User: A phenylalanine sits among the acidic residues of one helix in shikimate kinase, facing an 87-residue minibinder. How do substitutions in that binder affect the pairing?

Target: MSRPDLVLVGIPGAGKSTVAALVAQSLGVPVVEVDDLVEAELGAPADEVFADGETLYREVEERVSLAALQGPGVVALASGAVESALVRDALAGLPVAWLRTSVASATRRLGMNSFGMEALVAIRNRMDAMLAQRAPCYAAVATLVVDTDRLSASQVASAVLQQGAVQ

Starting binder: GYRTRRLRFRPRDDPDREYVFRIRRDLDRPGDRNRVYVDARFAIELDDGRLVPVVLNNVHMSLDKLRLLFELAGITEENFDNEVEVD

Predicted starting complex, target first:
């Protein structure tokens, strides 16, 4: 049974996709973007599925995540996938790097500064709450933590490669 | 051409409030298949209960950023009724 070379977790805006691509290139393994797989499974119906709401998305997210964790490569997990107990169980014993990013850095990387100051304050407030809810899950599964705020994507990838990519 | 979706969300405990998203995907741009153009009016609830309006006018974004906006707005099946219109 195949297993990932590395799993990346973190909030939206943490840089998981860029770092996954850099690490995967260095290791000569595929990148598995769980967010892309979820969106592909939801397909053209995905625009309609937004109206069907959170339940379907979470079910697909969990199933796709579990499948990705049975195969090789650098897996960039969807930011909310760790809220699934089944996903957390599947991560046990795997190399998991938490790309720990402040809300200020994440909102900047997501381009949300363009929404106006009052909206940005509200967005950061809600993302602080989201991070507080998810941080215990990331901490529970992580075998390595990299603080990303002052590092480039290349520096983050180097740190991950030095400390825990290959078993 | 564009594929257009209009989504309306109403909190079950405050049905006079409505969040509206108009989502357009450009079907003629292959490099843009995971991105949409969004017009939206919604709000984000602060910890003290204050609602901060957010208005988006033709903002180009990825689908996962759009999904983050739904999450930040607190839109859930349990708390909101929804309505979808397809062009």
């Amino acid at each position: 049974m195949s297993r990932p070379d590395l799993v990346l977790v973190g909030i939206p805006g943490a840089g998981k996709s860029t770092v996954a691509a850099l690490v995967a290139q260095s290791l000569g393994v595929p990148v598995v973007e769980v967010d892309d797989l979820v969106e592909a499974e939801l397909g053209a119906p995905a625009d309609e599925v937004f109206a069907d709401g959170e339940t379907l998305y979470r079910e697909v997210e969990e199933r796709v995540s579990l499948a990705a964790l049975q195969g090789p490569g650098v897996v960039a997990l969807a930011s909310g996938a760790v809220e699934s107990a089944l996903v957390r169980d599947a991560l046990a014993g795997l190399p998991v790097a938490w790309l720990r990013t402040s809300v200020a850095s994440a909102t900047r990387r997501l381009g949300m500064n363009s929404f106006g100051m009052e909206a940005l304050v509200a967005i950061r407030n809600r993302m602080d709450a989201m991070l507080a809810q998810r941080a215990p899950c990331y901490a529970a599964v992580a075998t390595l933590v990299v603080d990303t705020d002052r590092l480039s994507a290349s520096q983050v990838a180097s740190a991950v490669l030095q400390q825990g990519a290959v078993q | 051409g564009y594929r257009t979706r209009r989504l309306r969300f109403r909190p079950r405990d405050d049905p006079d409030r409505e969040y509206v998203f108009r989502i357009r995907r450009d079907l003629d741009r292959p490099g843009d298949r995971n991105r949409v153009y969004v017009d939206a009016r919604f709000a984000i609830e602060l910890d003290d209960g204050r609602l901060v309006p957010v208005v988006l006018n033709n903002v180009h974004m990825s689908l996962d950023k759009l999904r983050l906006l739904f999450e930040l707005a607190g839109i859930t099946e349990e708390n909101f009724d929804n309505e979808v219109e397809v062009d």

Reply: That is target F50, which meets binder R67 and F70. Every structure and outcome here is computed, with nothing measured. Each step is compared with the incumbent, the best design so far, and substitutions always refer to the binder.

User: Binder R5, on the first strand, forms a salt bridge with target E48, while helix residue L66 has no stable target contact. Should R5Y with L66D be avoided?

Reply: Yes, predicted binding drops sharply, and the start remains the incumbent. The variant has no reliable modelled placement, so its contacts are unknown. Losing the salt bridge may hurt, as may putting a charge where leucine could support the fold.

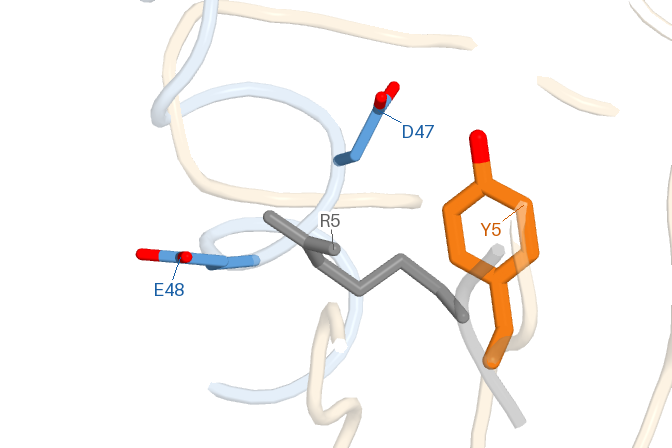
R5Y is overlaid on the earlier pose near target D47 and E48, with the old side chain gray, the new one orange and target residues blue. Each close-up shows one of several predicted models, with close polar atoms joined by dashes; the text counts only contacts that most of the models share.

User: In the binder's loops, D47 grazes target N125 and R126, while E77 meets target G53 and hydrogen-bonds to T55. Does D47N with E77T tend to improve or spoil binding?

Reply: It tends to improve predicted binding, and both substitutions carry forward. N47 brushes target N125, T77 only skims target G53 and E54, and binder R25 loses its salt bridge to target D47. These contacts don't explain the gain, though shedding negative charge may suit a largely acidic site.

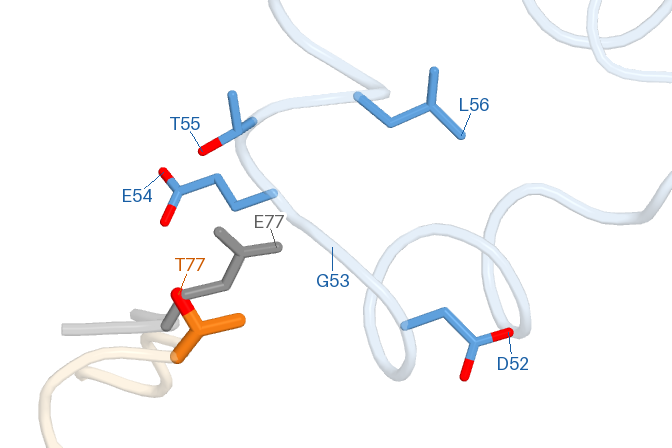
E77T is shown with target D52, G53, E54, T55 and L56.

User: Would T77E alone, replacing that light touch on target G53 and E54, likely compromise the binder's hold?

Reply: Unlikely; the predicted hold stays about the same, and the incumbent keeps T77. Glutamate recovers the hydrogen bond to target T55, and binder E71 gains a salt bridge to target R58. Since this reversal matters little, D47N probably accounts for the previous gain.

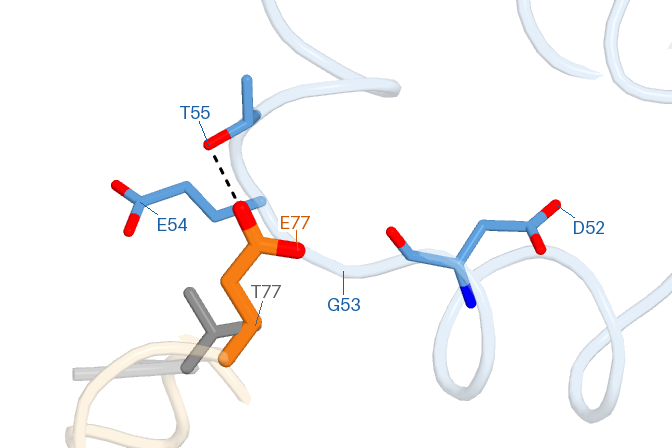
T77E is shown with target D52, G53, E54 and T55.

User: Binder R3 now rests against target P45, and N47 brushes target N125. Does the R3P and N47E variant retain less affinity than the incumbent?

Reply: Yes, it is predicted to retain less and is set aside. E47 hydrogen-bonds to target N125, but P3 has no lasting contact, and binder I44, V52 and L68 each lose some packing. Proline may disturb the strand, or an acid may be unwelcome at binder position 47.

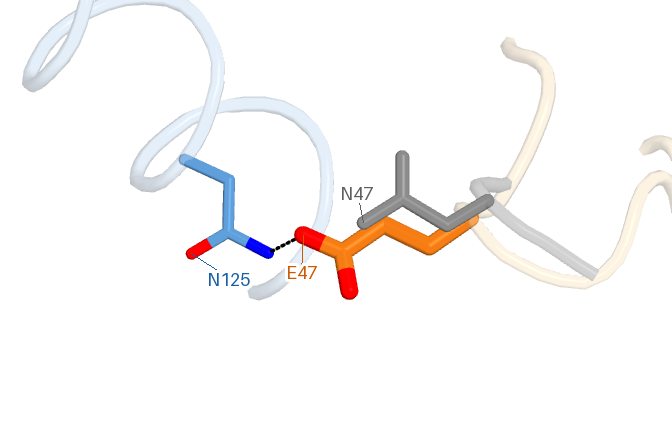
N47E appears beside target N125, with the old binder overlaid on the new pose.

User: Binder L68 nestles among target P12, M112, M127 and M130. Should L68F be avoided when paired with N47D, beside target N125?

Reply: Yes, computed binding falls steeply, so neither is kept. F68 meets target L110 instead of M112, binder D47 has no steady partner, and binder L72 loses target M127. The ring may crowd this hydrophobic patch, but undoing D47N probably contributes too.

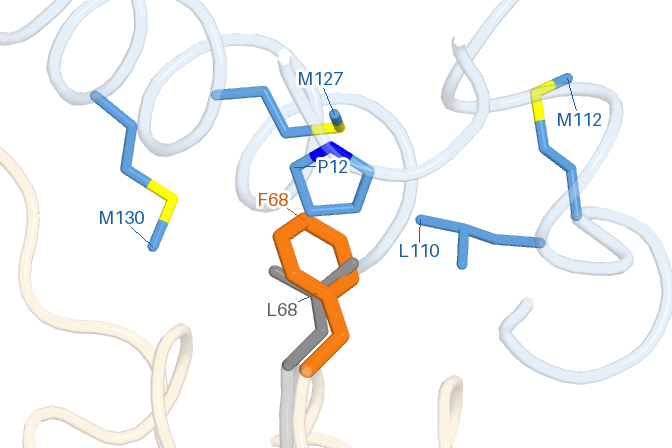
L68F is shown among target P12, L110, M112, M127 and M130.

User: Binder R3 touches target P45, and I23, on the second strand, touches target D47. Does R3K with I23V improve or spoil binding?

Reply: It tends to spoil modelled binding, and the incumbent stands. K3 makes no stable contact, V23 scarcely reaches target D47, and binder R67 loses a hydrogen bond to target Y57. Both substitutions preserve the general chemistry but shorten the side chain, so reach may matter at either position.

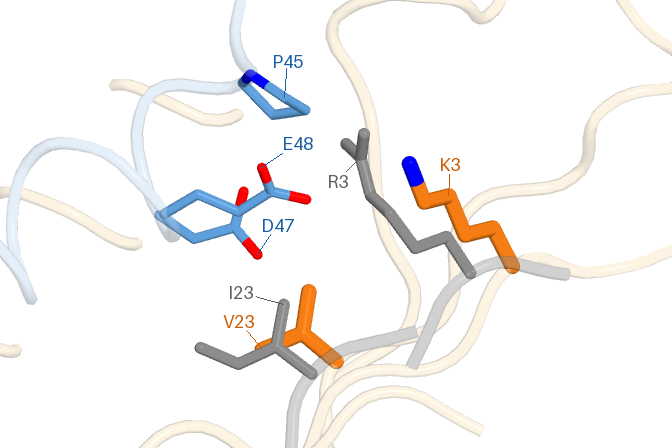
R3K and I23V are shown with target P45, D47 and E48.

User: On the binder's helix, D64 lies close to the similarly charged target D35. Would D64R compromise the hold?

Reply: Unlikely; the hold is predicted to tighten, and D64R joins the incumbent. Arginine forms salt bridges with target E33, D35 and D36. Elsewhere, binder R5 pairs with target D47, and N47 gains a backbone hydrogen bond with target N125. The likely reason is that repulsion becomes attraction at an acidic cluster.

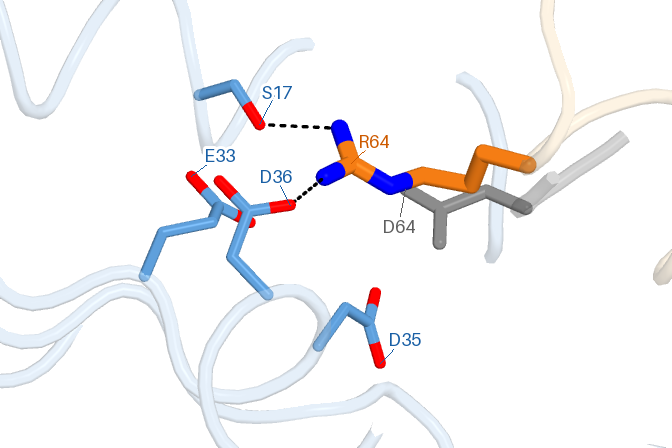
D64R is shown with target S17, E33, D35 and D36.

User: Binder K65 hydrogen-bonds to the backbone of target L110 and touches M112. Binder E71 lies against target M130 and pairs with R134. Does K65M with E71S retain less affinity?

Reply: No, expected affinity is about the same, and the incumbent stays. M65 lies against target L110, M112 and F115, while S71 gives up the salt bridge and hardly reaches target M130. New hydrophobic packing may offset the lost polar bonds, or neither substitution may matter much.

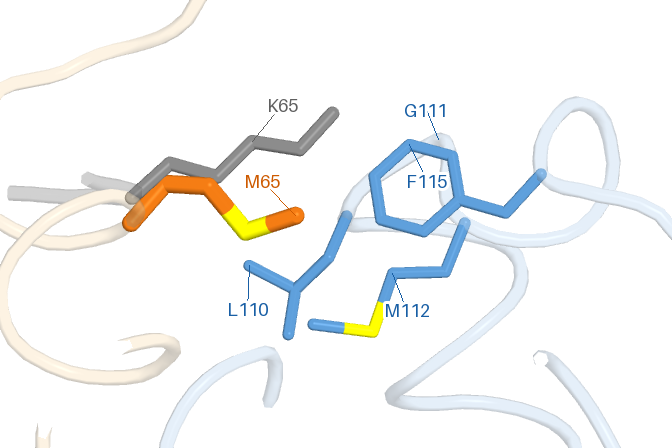
K65M is shown with target L110, G111, M112 and F115.

User: Binder R5 forms salt bridges with target D47 and E48, and L68 contacts target P12 and M112. Should R5L with L68V be avoided?

Reply: Yes, predicted binding drops, and the pair is discarded. L5 only grazes those acids, while V68 keeps the same partners. Leucine cannot pair with a charge, and the shorter valine may fill its patch less well or suit the helix poorly; either substitution could be responsible.

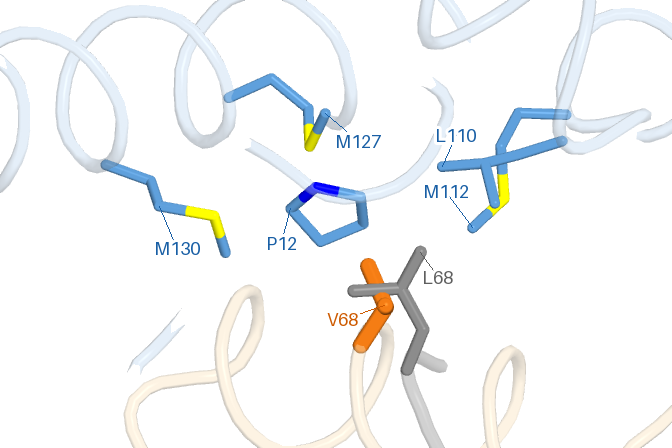
L68V is shown among target P12, L110, M112, M127 and M130.

User: Binder I44, on the third strand, sits against target A122, I123 and R126, and L66 has no regular target partner. Does I44V with L66A improve or spoil binding?

Reply: It is predicted to spoil it, so neither carries forward. V44 loses target I123, and binder A66 just brushes target F50. Trimming these side chains may loosen packing at the interface, within the binder, or both.

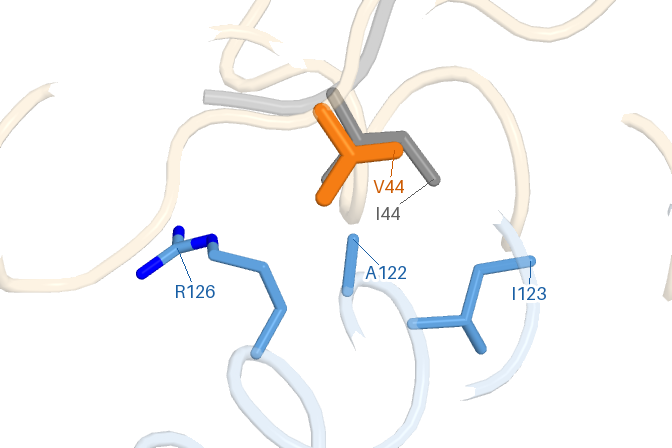
I44V is shown with target A122, I123 and R126.

User: Binder L72 contacts target I123, R126 and M127, while R5 pairs with target D47 and E48. Would R5W with L72V compromise the hold?

Reply: Probably not; the modelled hold is much the same, leaving the incumbent in place. W5 leans on target P45 and hydrogen-bonds to target D47. V72 keeps only target R126, but binder L68 picks up target M127 and M130. These contacts may compensate, and arginine appears dispensable at position 5.

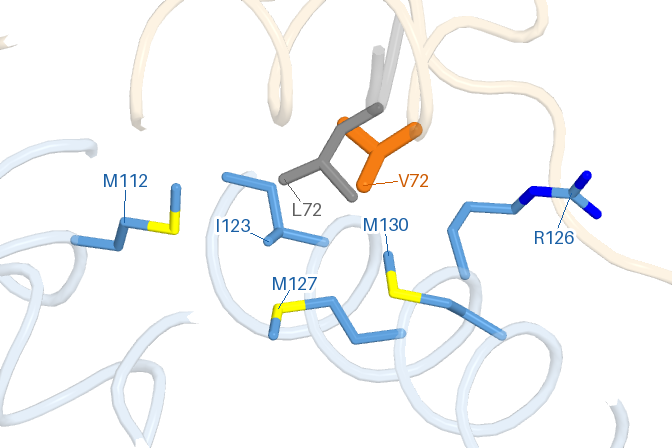
L72V is shown with target M112, I123, R126, M127 and M130.

User: Binder K65 meets target L110 and M112, and L72 meets target I123, R126 and M127. Does the K65R and L72Y variant retain less affinity?

Reply: Yes, far less by prediction, and it is dropped. Both residues keep their partners, and Y72 adds a backbone hydrogen bond with target R126. However, binder R5 loses its salt bridge to target E48, R64 its bridge to target E33, and E71 its packing against target M130. Extra bulk at either position may shift the binder.

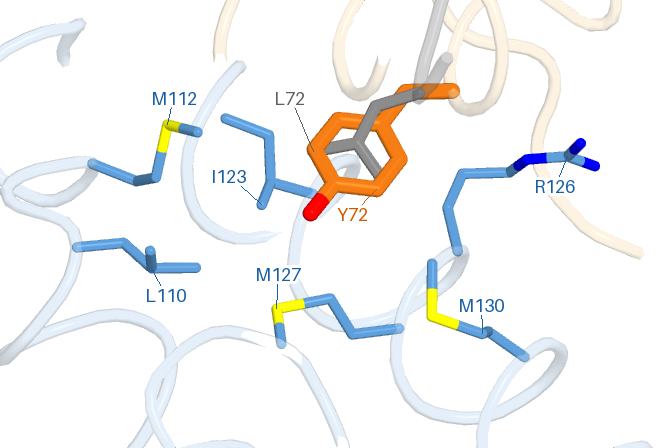
L72Y is shown with target L110, M112, I123, R126, M127 and M130.

User: Binder I23 rests against target D47. Should I23L be avoided?

Reply: Not necessarily; it is predicted to be neutral, and I23 stays. Leucine keeps that contact, although binder R64 loses its bridge to target E33 and L72 loses target I123. A hydrophobic side chain of equal size apparently serves as well.

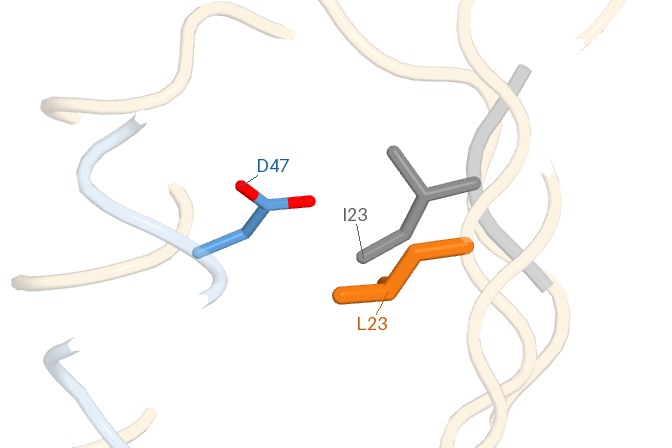
I23L is shown beside target D47.

User: Binder R67, within the helix, lies against target Y57. Does R67P tend to improve or spoil binding?

Reply: It spoils predicted binding badly, so R67 remains. Proline touches target A46 instead, binder L63 loses that same alanine, and R5 loses its bridge to target D47. Proline lacks the backbone hydrogen that a helix relies on, so it probably distorts this one while also removing a long side chain.

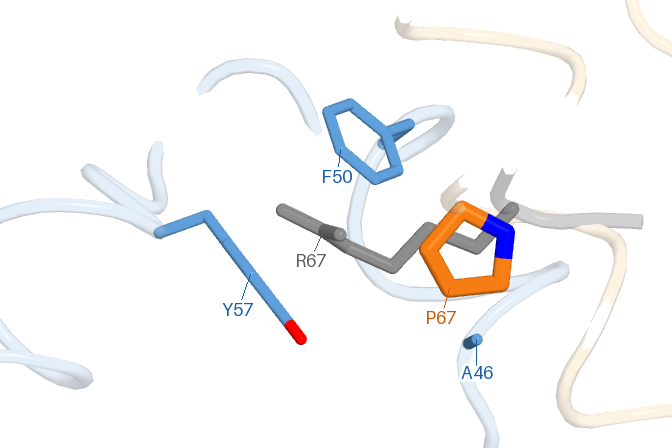
R67P is shown with target A46, F50 and Y57.

User: Binder L63 touches target A46 and D47, while E85, on the fifth strand, has no persistent target contact. Would L63Y with E85R compromise the hold?

Reply: Unlikely; the computed hold hardly changes, and the incumbent is retained. Y63 spreads across target E39, A46 and F50, R85 finds no partner, and binder R64 loses its bridge to target E33. Position 63 seems to have room for a ring, without evident benefit.

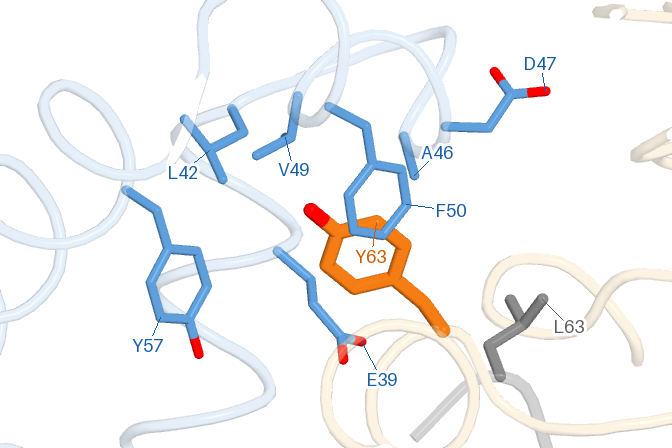
L63Y is shown with target E39, A46, D47, F50 and their neighbours.

User: Binder L46 contacts target A122 and N125, and T77 contacts target G53. Does L46A with T77E retain less affinity than the incumbent?

Reply: No, it is predicted to hold more, and both substitutions are kept. Binder A46 still touches target A122, while E77 hydrogen-bonds to the side chain and backbone of target T55. Binder N47, V52 and V54 gain packing against target N125, A119 and F115, respectively. Alanine may let the sheet settle closer, but T77E is neutral only in an earlier background, so neither gets sole credit.

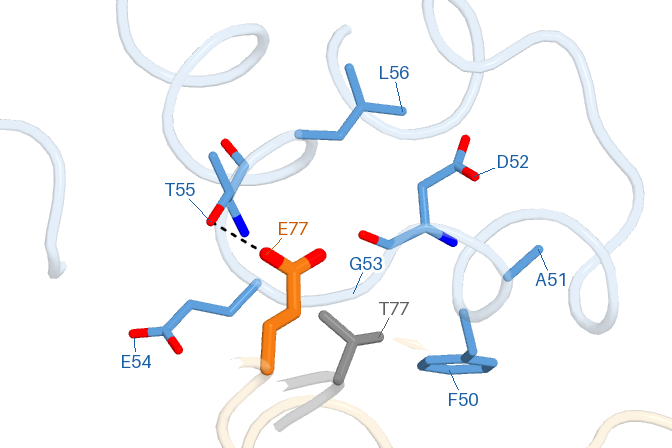
T77E is shown with target F50 through L56, including G53 and T55.

User: Which design ranks highest overall?

Reply: That variant does, with predicted binding far better than the start. It carries L46A, D47N and D64R, with position 77 back at glutamate.

Final binder: GYRTRRLRFRPRDDPDREYVFRIRRDLDRPGDRNRVYVDARFAIEANDGRLVPVVLNNVHMSLRKLRLLFELAGITEENFDNEVEVD

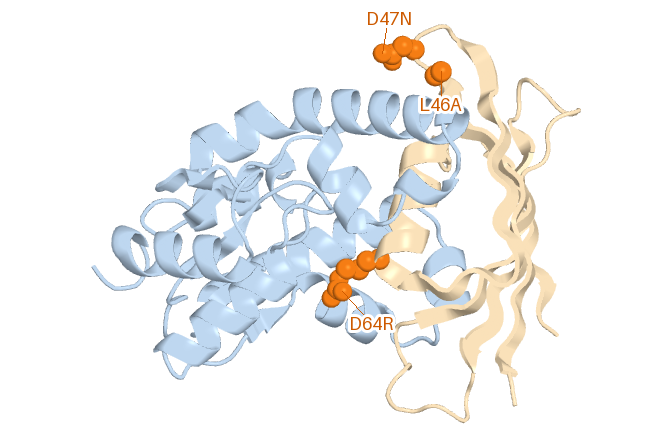
The whole final complex shows the target in pale blue, the binder in pale orange and side chains that differ from the start as orange spheres.

User: What does this target want from a binder?

Reply: The predictions most clearly favor arginine at binder position 64, facing target E33, D35 and D36, and neutral asparagine at binder position 47, beside target N125. They also favor an unbroken helix, with binder R67 against target F50 and Y57, and binder L66 and F70 around that phenylalanine.

Paired substitutions give less certain support to medium-sized aliphatic residues: binder L68 against target P12 and M112, and I44 and L72 along the target helix bearing R126. A small residue at binder position 46 is favored together with glutamate at 77.

The predictions disfavor proline at binder position 67 and suggest caution with proline at 3, aromatic rings at 68 or 72, acids at 47, 64 or 66, and shorter side chains at 23, 44 or 68.